# Redesigning a minibinder against a galactitol-specific enzyme IIB

The starting design was a 75-residue minibinder with four helices, set against the galactitol-specific phosphotransferase enzyme IIB component from Bacillales.

Target sequence: MKKVIVACGGGIATSTLIADKVRQTLDEAGIDYQLTQTTLSELVYEVSDADLIVTSMKVESDFGVPALSGAGFLTGINEKGIKEQIISALSD

Starting design: SNSSAEFAAELNEEEKRRIYRNFRRLVEEQFRREARENGRPLRREDLERYMLEVIADLPPEIAAILREQLERDRQ

Predicted complex (target, then binder):
Amino acid sequence: MKKVIVACGGGIATSTLIADKVRQTLDEAGIDYQLTQTTLSELVYEVSDADLIVTSMKVESDFGVPALSGAGFLTGINEKGIKEQIISALSD
Amino acid sequence: SNSSAEFAAELNEEEKRRIYRNFRRLVEEQFRREARENGRPLRREDLERYMLEVIADLPPEIAAILREQLERDRQ
């Protein structure tokens, strides 16, 4: 079971939109997962045992865990690429 | 990976409009789903507030584009 964290600035609406796209991606890939939504300020307390972090913002920090921005899910920019990155990060 | 920030800096006006339409479509679909599930009426002012809340959580370069396009759409 893979642990995925979706982290946004504080808006539940944004994290829900991104989380829905992440769930859709993982469901279609047949990956068994647990998804948690949190805030960027609380992220440091949640990264233990995480397999992937998806944020609404630019990834500017090294969390010791694969991390990527999901903003493209909302804009349509490189959406397929983001899906491929998610699957790749969780398939190893 | 910082590809979205670099991409946003090189967008022309046609690309900005396309990004906004995709954003609005996705956010409006989610807004309508949530209103339906919670038995809430659909109000234009609430949709605009919902979009602005999402925009505030996006990278500043993208947020600026979306705010500009939202203002144009309101006219």

All structures and binding outcomes here were computed rather than measured.

The binder's second helix lay across target L17, K21, L74, T75 and I77, and its first helix also touched I77. The third helix met target G11, A13, T14 and S56, and the following loop rested near target M57 and A71. Each new design changed the incumbent, the best binder so far, and was compared with it.

## F23M

Binder F23, in helix 2, only grazed target L74. With methionine introduced, the predicted verdict for binding was impairment. M23 made a backbone hydrogen bond with L74, but binder V54 lost target T14, and binder P59 and E61 lost target K58, suggesting that the binder had shifted.

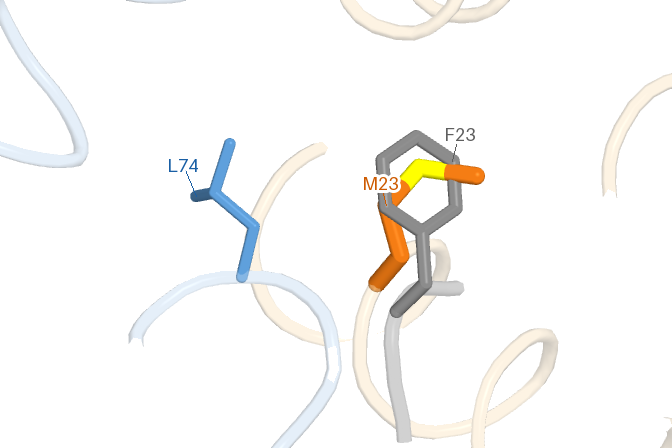
F23M beside target L74, with the old side chain gray, the new one orange and the target blue. The close-ups each come from a single predicted structure, whose polar contacts are dashed; the text goes by what most predictions agree on, which may be fewer bonds.

## F23N, D57S and E61D

Binder F23 lay near target L74, D57 hydrogen-bonded to target G11, T14 and S56, and E61 formed a salt bridge with target K58. This variant was predicted to bind far worse. No reliable pose emerged. Shortening D57 may have broken hydrogen bonds, but its effect was not isolated.

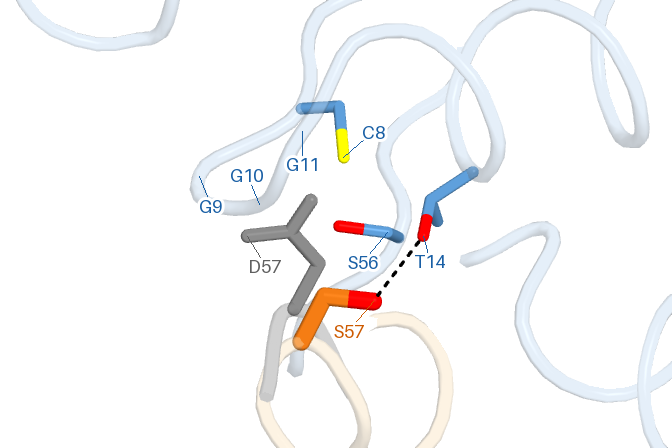
D57S among target G9, G10, G11, T14 and S56.

## N22D, L26F and L58A

Binder N22 hydrogen-bonded to the backbone of target T75, L26 rested on target K21 and L74, and L58 on target A71 and L74. With these changes, expected affinity fell sharply. The binder could not be placed with confidence, perhaps because both leucines against target L74 had been replaced.

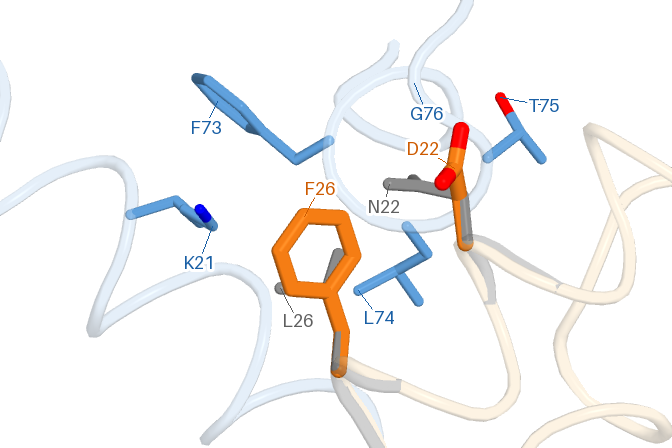
L26F and N22D, laid onto the earlier design's pose, near target K21, L74 and T75.

## L26F, E53Y and E61D

Binder L26 touched target K21 and L74, E53 brushed target T14, and E61 paired with target K58. Together the changes seemed to diminish modelled affinity greatly. The pose was uncertain. L26F, shared with the previous design, was a plausible but unproven cause.

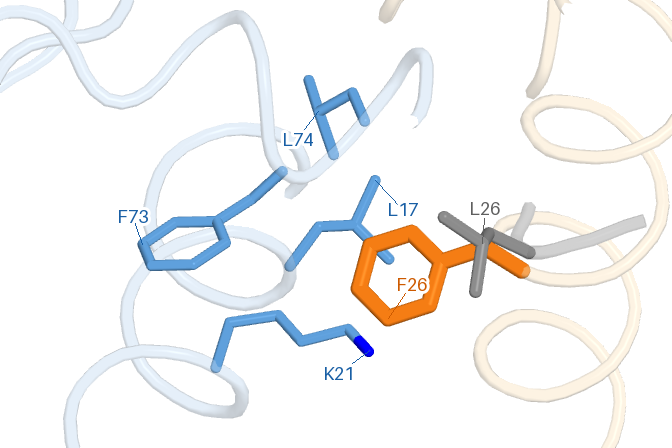
L26F near target L17, K21, F73 and L74.

## F7W, L26W and P59H

Binder F7 lay against target I77, L26 against target K21 and L74, and P59 against target M57, K58 and A71. These changes severely compromised predicted affinity. No dependable complex resulted; all the new side chains were larger, so crowding was possible.

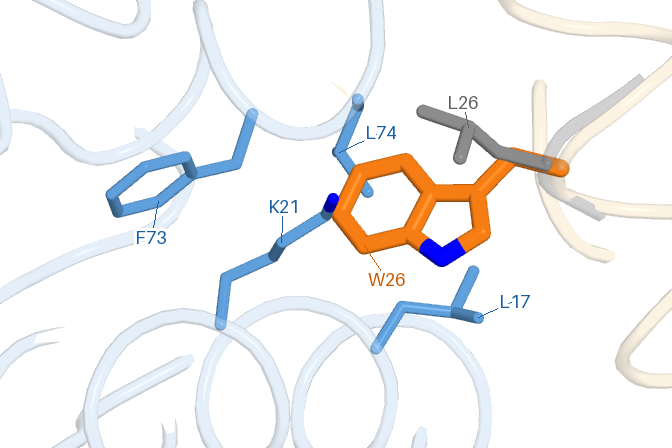
L26W near target L17, K21, F73 and L74.

## V54R

Binder V54, in helix 3, sat against target T14 and L17. With arginine introduced, the computed verdict was severe impairment. The binder had no convincing placement, probably because a long, charged side chain suited this largely nonpolar contact poorly.

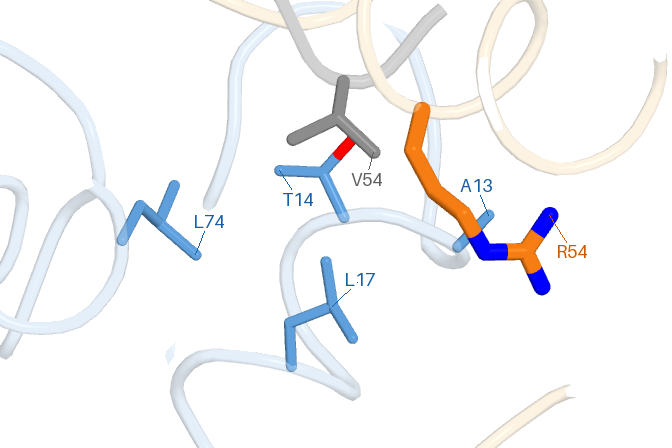
V54R near target A13, T14, L17 and L74.

## Q30N

Binder Q30, in helix 2, leaned on target L17. The variant was predicted to bind about the same. The shorter amide still reached L17, which may explain the tolerance, although binder P59 lost target K58. The starting design remained the incumbent.

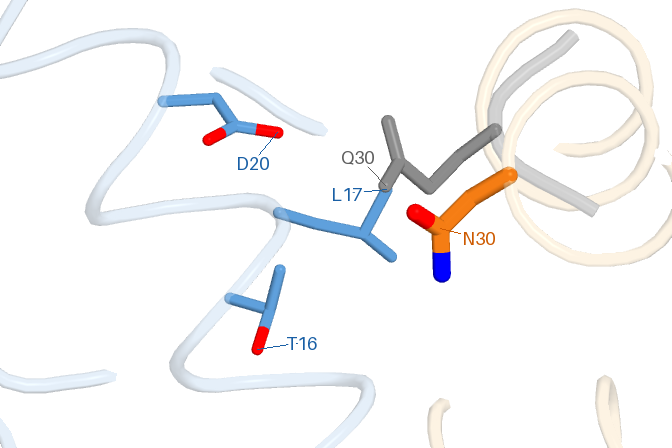
Q30N beside target T16, L17 and D20.

## N22R

Binder N22, in helix 2, touched target T75 and hydrogen-bonded to its backbone. With arginine there, expected affinity increased, and N22R was carried forward.

R22 formed a salt bridge with target E79, hydrogen-bonded to the backbone of target F73 and lay along T75 and G76. Its reach and charge pairing apparently outweighed any repulsion from nearby target K21.

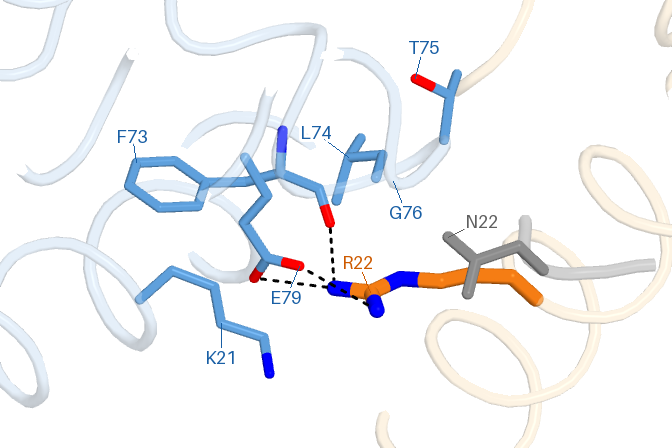
N22R among target K21, F73, T75, G76 and E79.

## I19F, Q30M and D57W

Binder I19 touched target T75 and I77, Q30 now hydrogen-bonded to the backbone of target A13 and L17, and D57 held target G11, T14 and S56. The combination seemed to diminish predicted affinity drastically. No trustworthy pose was found. Methionine and tryptophan probably could not reproduce the polar contacts they replaced.

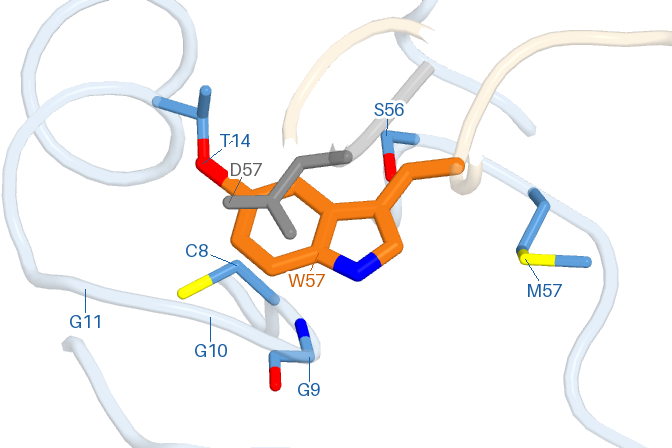
D57W near target G10, G11, T14, S56 and M57.

## F7Y

Binder F7, in helix 1, rested on target I77. The change left predicted affinity about level and was not kept. Y7 retained I77 and also touched target N78, so the ring apparently did the same job with or without a hydroxyl.

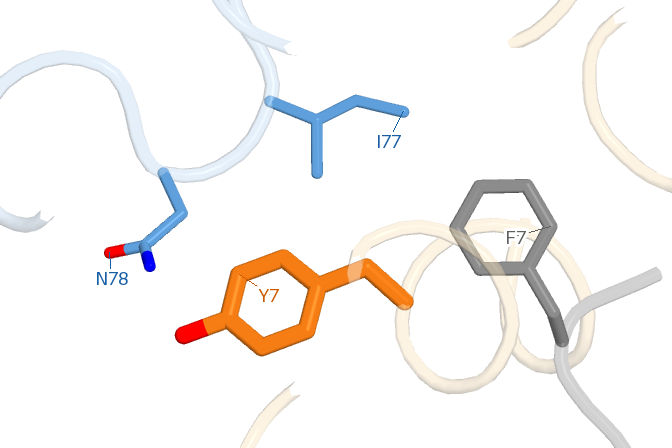
F7Y beside target I77 and N78, with the old binder laid onto the new pose.

## L26W

Binder L26, in helix 2, contacted target K21 and L74. With tryptophan introduced alone, the predicted verdict was severe impairment. The binder could not be positioned reliably. Every design with an aromatic residue here had fared badly, suggesting a space that fitted leucine but not a ring.

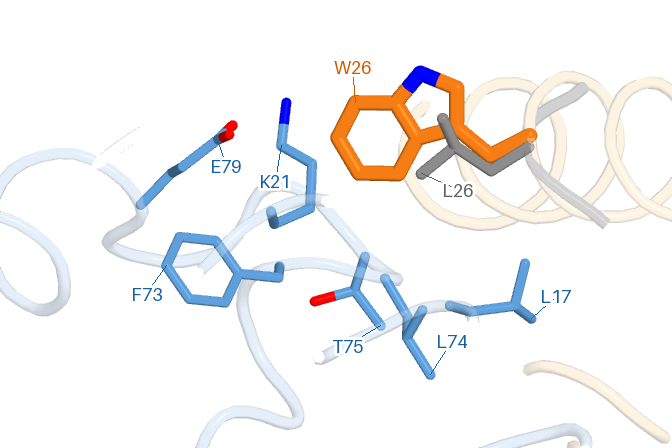
L26W among target L17, K21, F73, L74, T75 and E79.

## L58S

Binder L58, in the loop after helix 3, covered target A71 and L74. The serine variant was predicted to bind much worse. S58 only skimmed target S56, M57 and L74, and binder L26 lost target K21. A small polar side chain presumably left the hydrophobic patch unfilled.

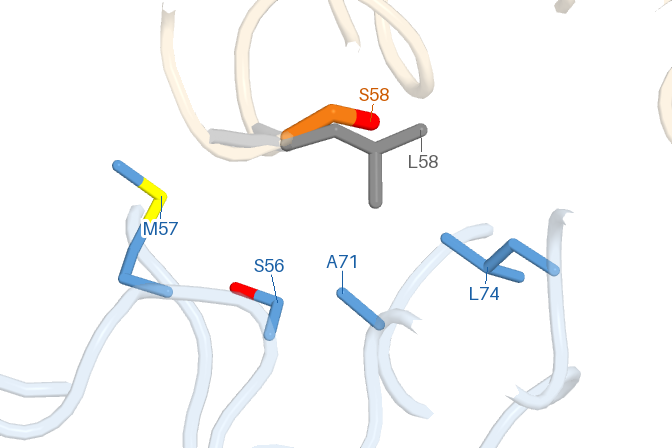
L58S near target S56, M57, A71 and L74.

## I19N, Q30T and L58I

Binder I19 touched target T75 and I77, Q30 engaged target A13, T16 and L17, and L58 covered target A71 and L74. With these changes, expected affinity dropped steeply.

N19 kept the same partners, but T30 lost the hydrogen bonds to the target backbone and I58 lost L74. Binder R22 lost its bond to target F73, and Y50 left target A13. New contacts around target I77 and N78 apparently could not compensate.

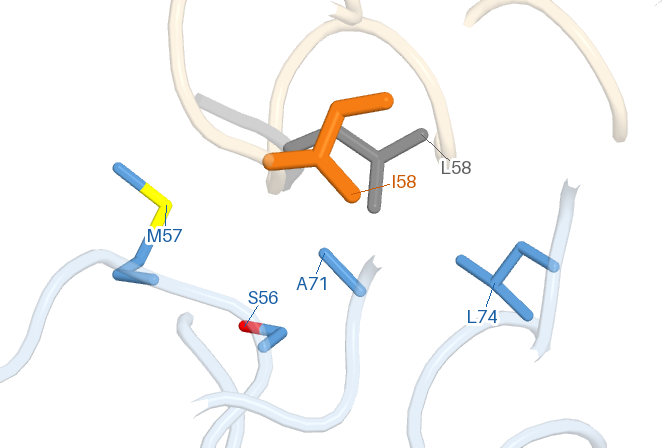
L58I near target S56, M57, A71 and L74.

## L26W, R33Q and D57N

Binder L26 met target K21 and L74, R33 formed a salt bridge with target D20, and D57 bonded to target G11, T14 and S56. The changes badly compromised modelled affinity. No credible pose remained. Because L26W alone had done likewise, little could be learned about removing either charge.

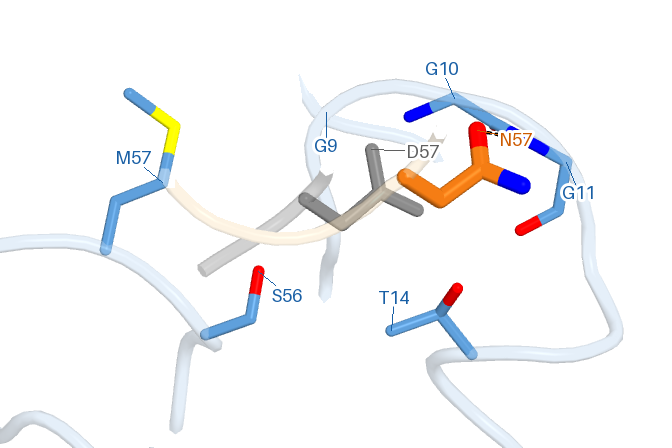
D57N near target G10, G11, T14 and S56.

## F7Y, I19A and V54I

Binder F7 touched target I77, I19 touched target T75 and I77, and V54 touched target T14 and L17. With these changes introduced, the predicted verdict was improvement, and all three joined N22R in the incumbent.

Y7 lay against target N78, A19 kept T75 and I77, and I54 met target A13 and T14. Binder S4 gained hydrogen bonds to the backbone of target G72 and I77, and binder L11 reached I77. The smaller A19 may have let helix 1 approach, but no single change could be credited.

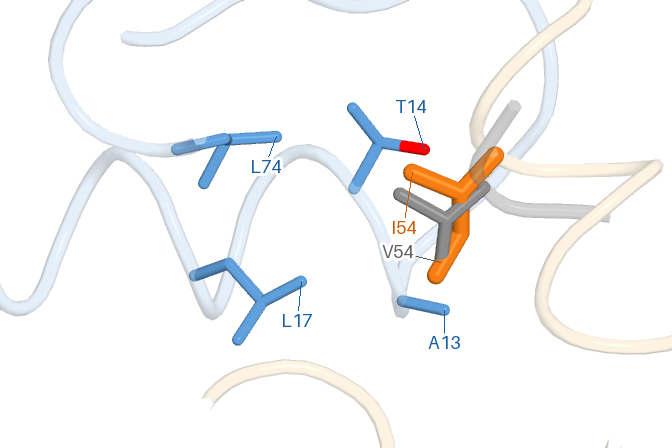
V54I near target A13, T14, L17 and L74.

## S1V, A19M and P59R

Binder S1 had no lasting target contact, A19 touched target T75 and I77, and P59 touched target M57 and A71. This variant was predicted to bind far worse.

V1 stayed free, M19 kept the same partners, and R59 lost hold of the target. Binder Q30 gained a bond to the backbone of target L17, but S4 lost its hydrogen bonds and F23 its backbone bond with target L74. Bulk at position 19 or loss of the rigid proline may have unseated the binder.

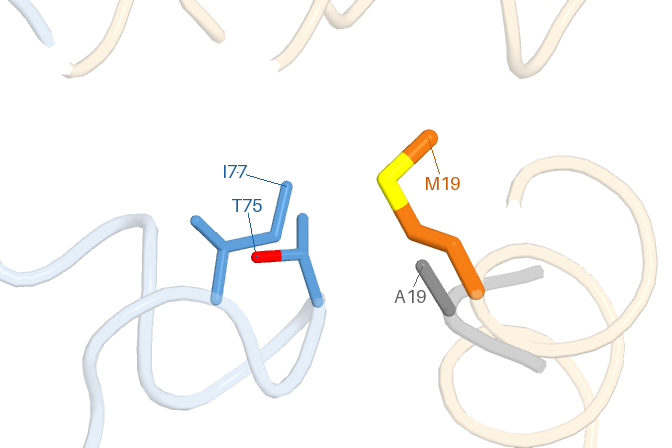
A19M beside target T75 and I77.

## E53R

Binder E53, in helix 3, made no persistent target contact in the incumbent. Reversing its charge seemed to leave predicted affinity intact, and the incumbent stood. R53 also stayed clear of the target, which probably explained the indifference.

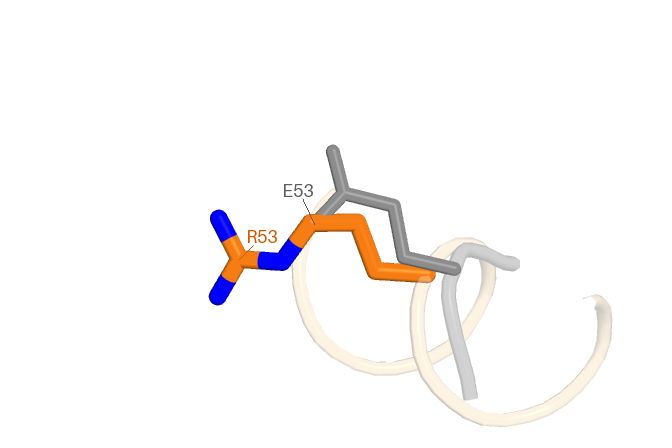
E53R, with no target residue close enough to be drawn.

## S4Y, L11M and L42A

Binder S4 hydrogen-bonded to the backbone of target G72 and I77, L11 touched target I77, and L42 had no regular target partner. With these changes, expected affinity increased, and all three were kept.

Y4 bonded to the backbone of target S69 and G72 and lay across S69, A71, G72 and I77. M11 retained I77, A42 stayed off the interface, and binder Y7 gained a hydrogen bond to target N78. The broader footprint of Y4 was a plausible contributor, though it was not tested alone.

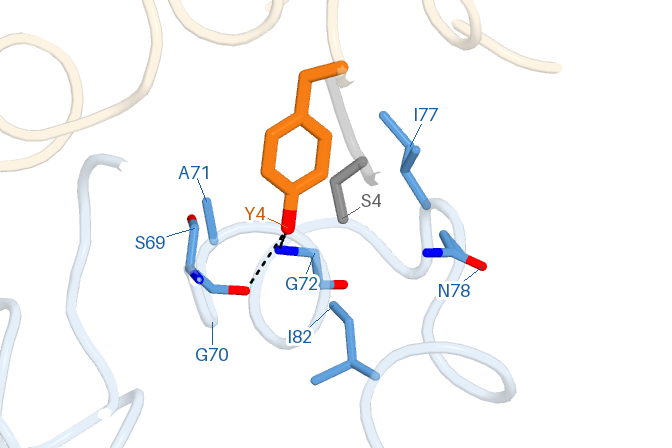
S4Y among target S69, A71, G72, I77 and N78.

## The design with S4Y, F7Y, L11M, I19A, N22R, L42A and V54I

This last incumbent was the best overall. Its interface was modelled with confidence, and it was predicted to bind far better than the starting design.

Final sequence: SNSYAEYAAEMNEEEKRRAYRRFRRLVEEQFRREARENGRPARREDLERYMLEIIADLPPEIAAILREQLERDRQ

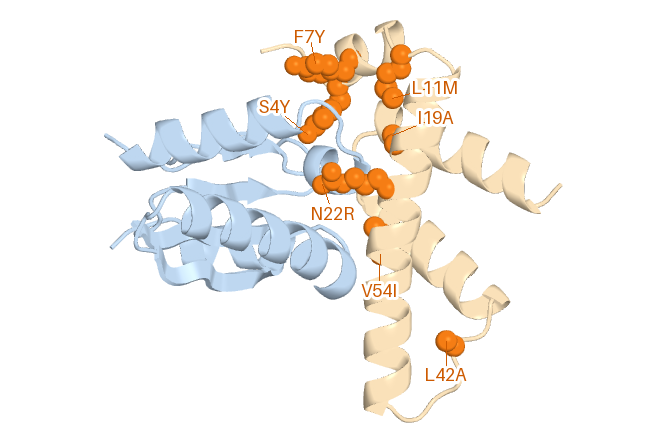
The final complex, with the target pale blue, the binder pale orange and side chains that differ from the start as orange spheres.

## What the target favored

The predictions favored aliphatic side chains at the center of the interface: leucine at binder position 26 against target K21 and L74, isoleucine or valine at 54 against target T14 and L17, and leucine at 58 beside target A71. Phenylalanine was preferred to methionine at 23.

Around this center, they favored polar groups that reached the target backbone. Binder R22 did so while pairing with target E79. Binder D57 bonded to the target's glycine-rich loop and T14, although it was never changed alone. Position 30 accepted either amide. Near target G72, I77 and N78, the best combination had tyrosines at 4 and 7, methionine at 11 and alanine at 19.

The clearest things to avoid were a bulky ring at 26, arginine at 54 and serine at 58. Arginine showed how much the surroundings mattered: predicted binding rose when it reached an acidic partner at 22, held steady when it stayed off the interface at 53, and fell sharply when it replaced nonpolar packing at 54.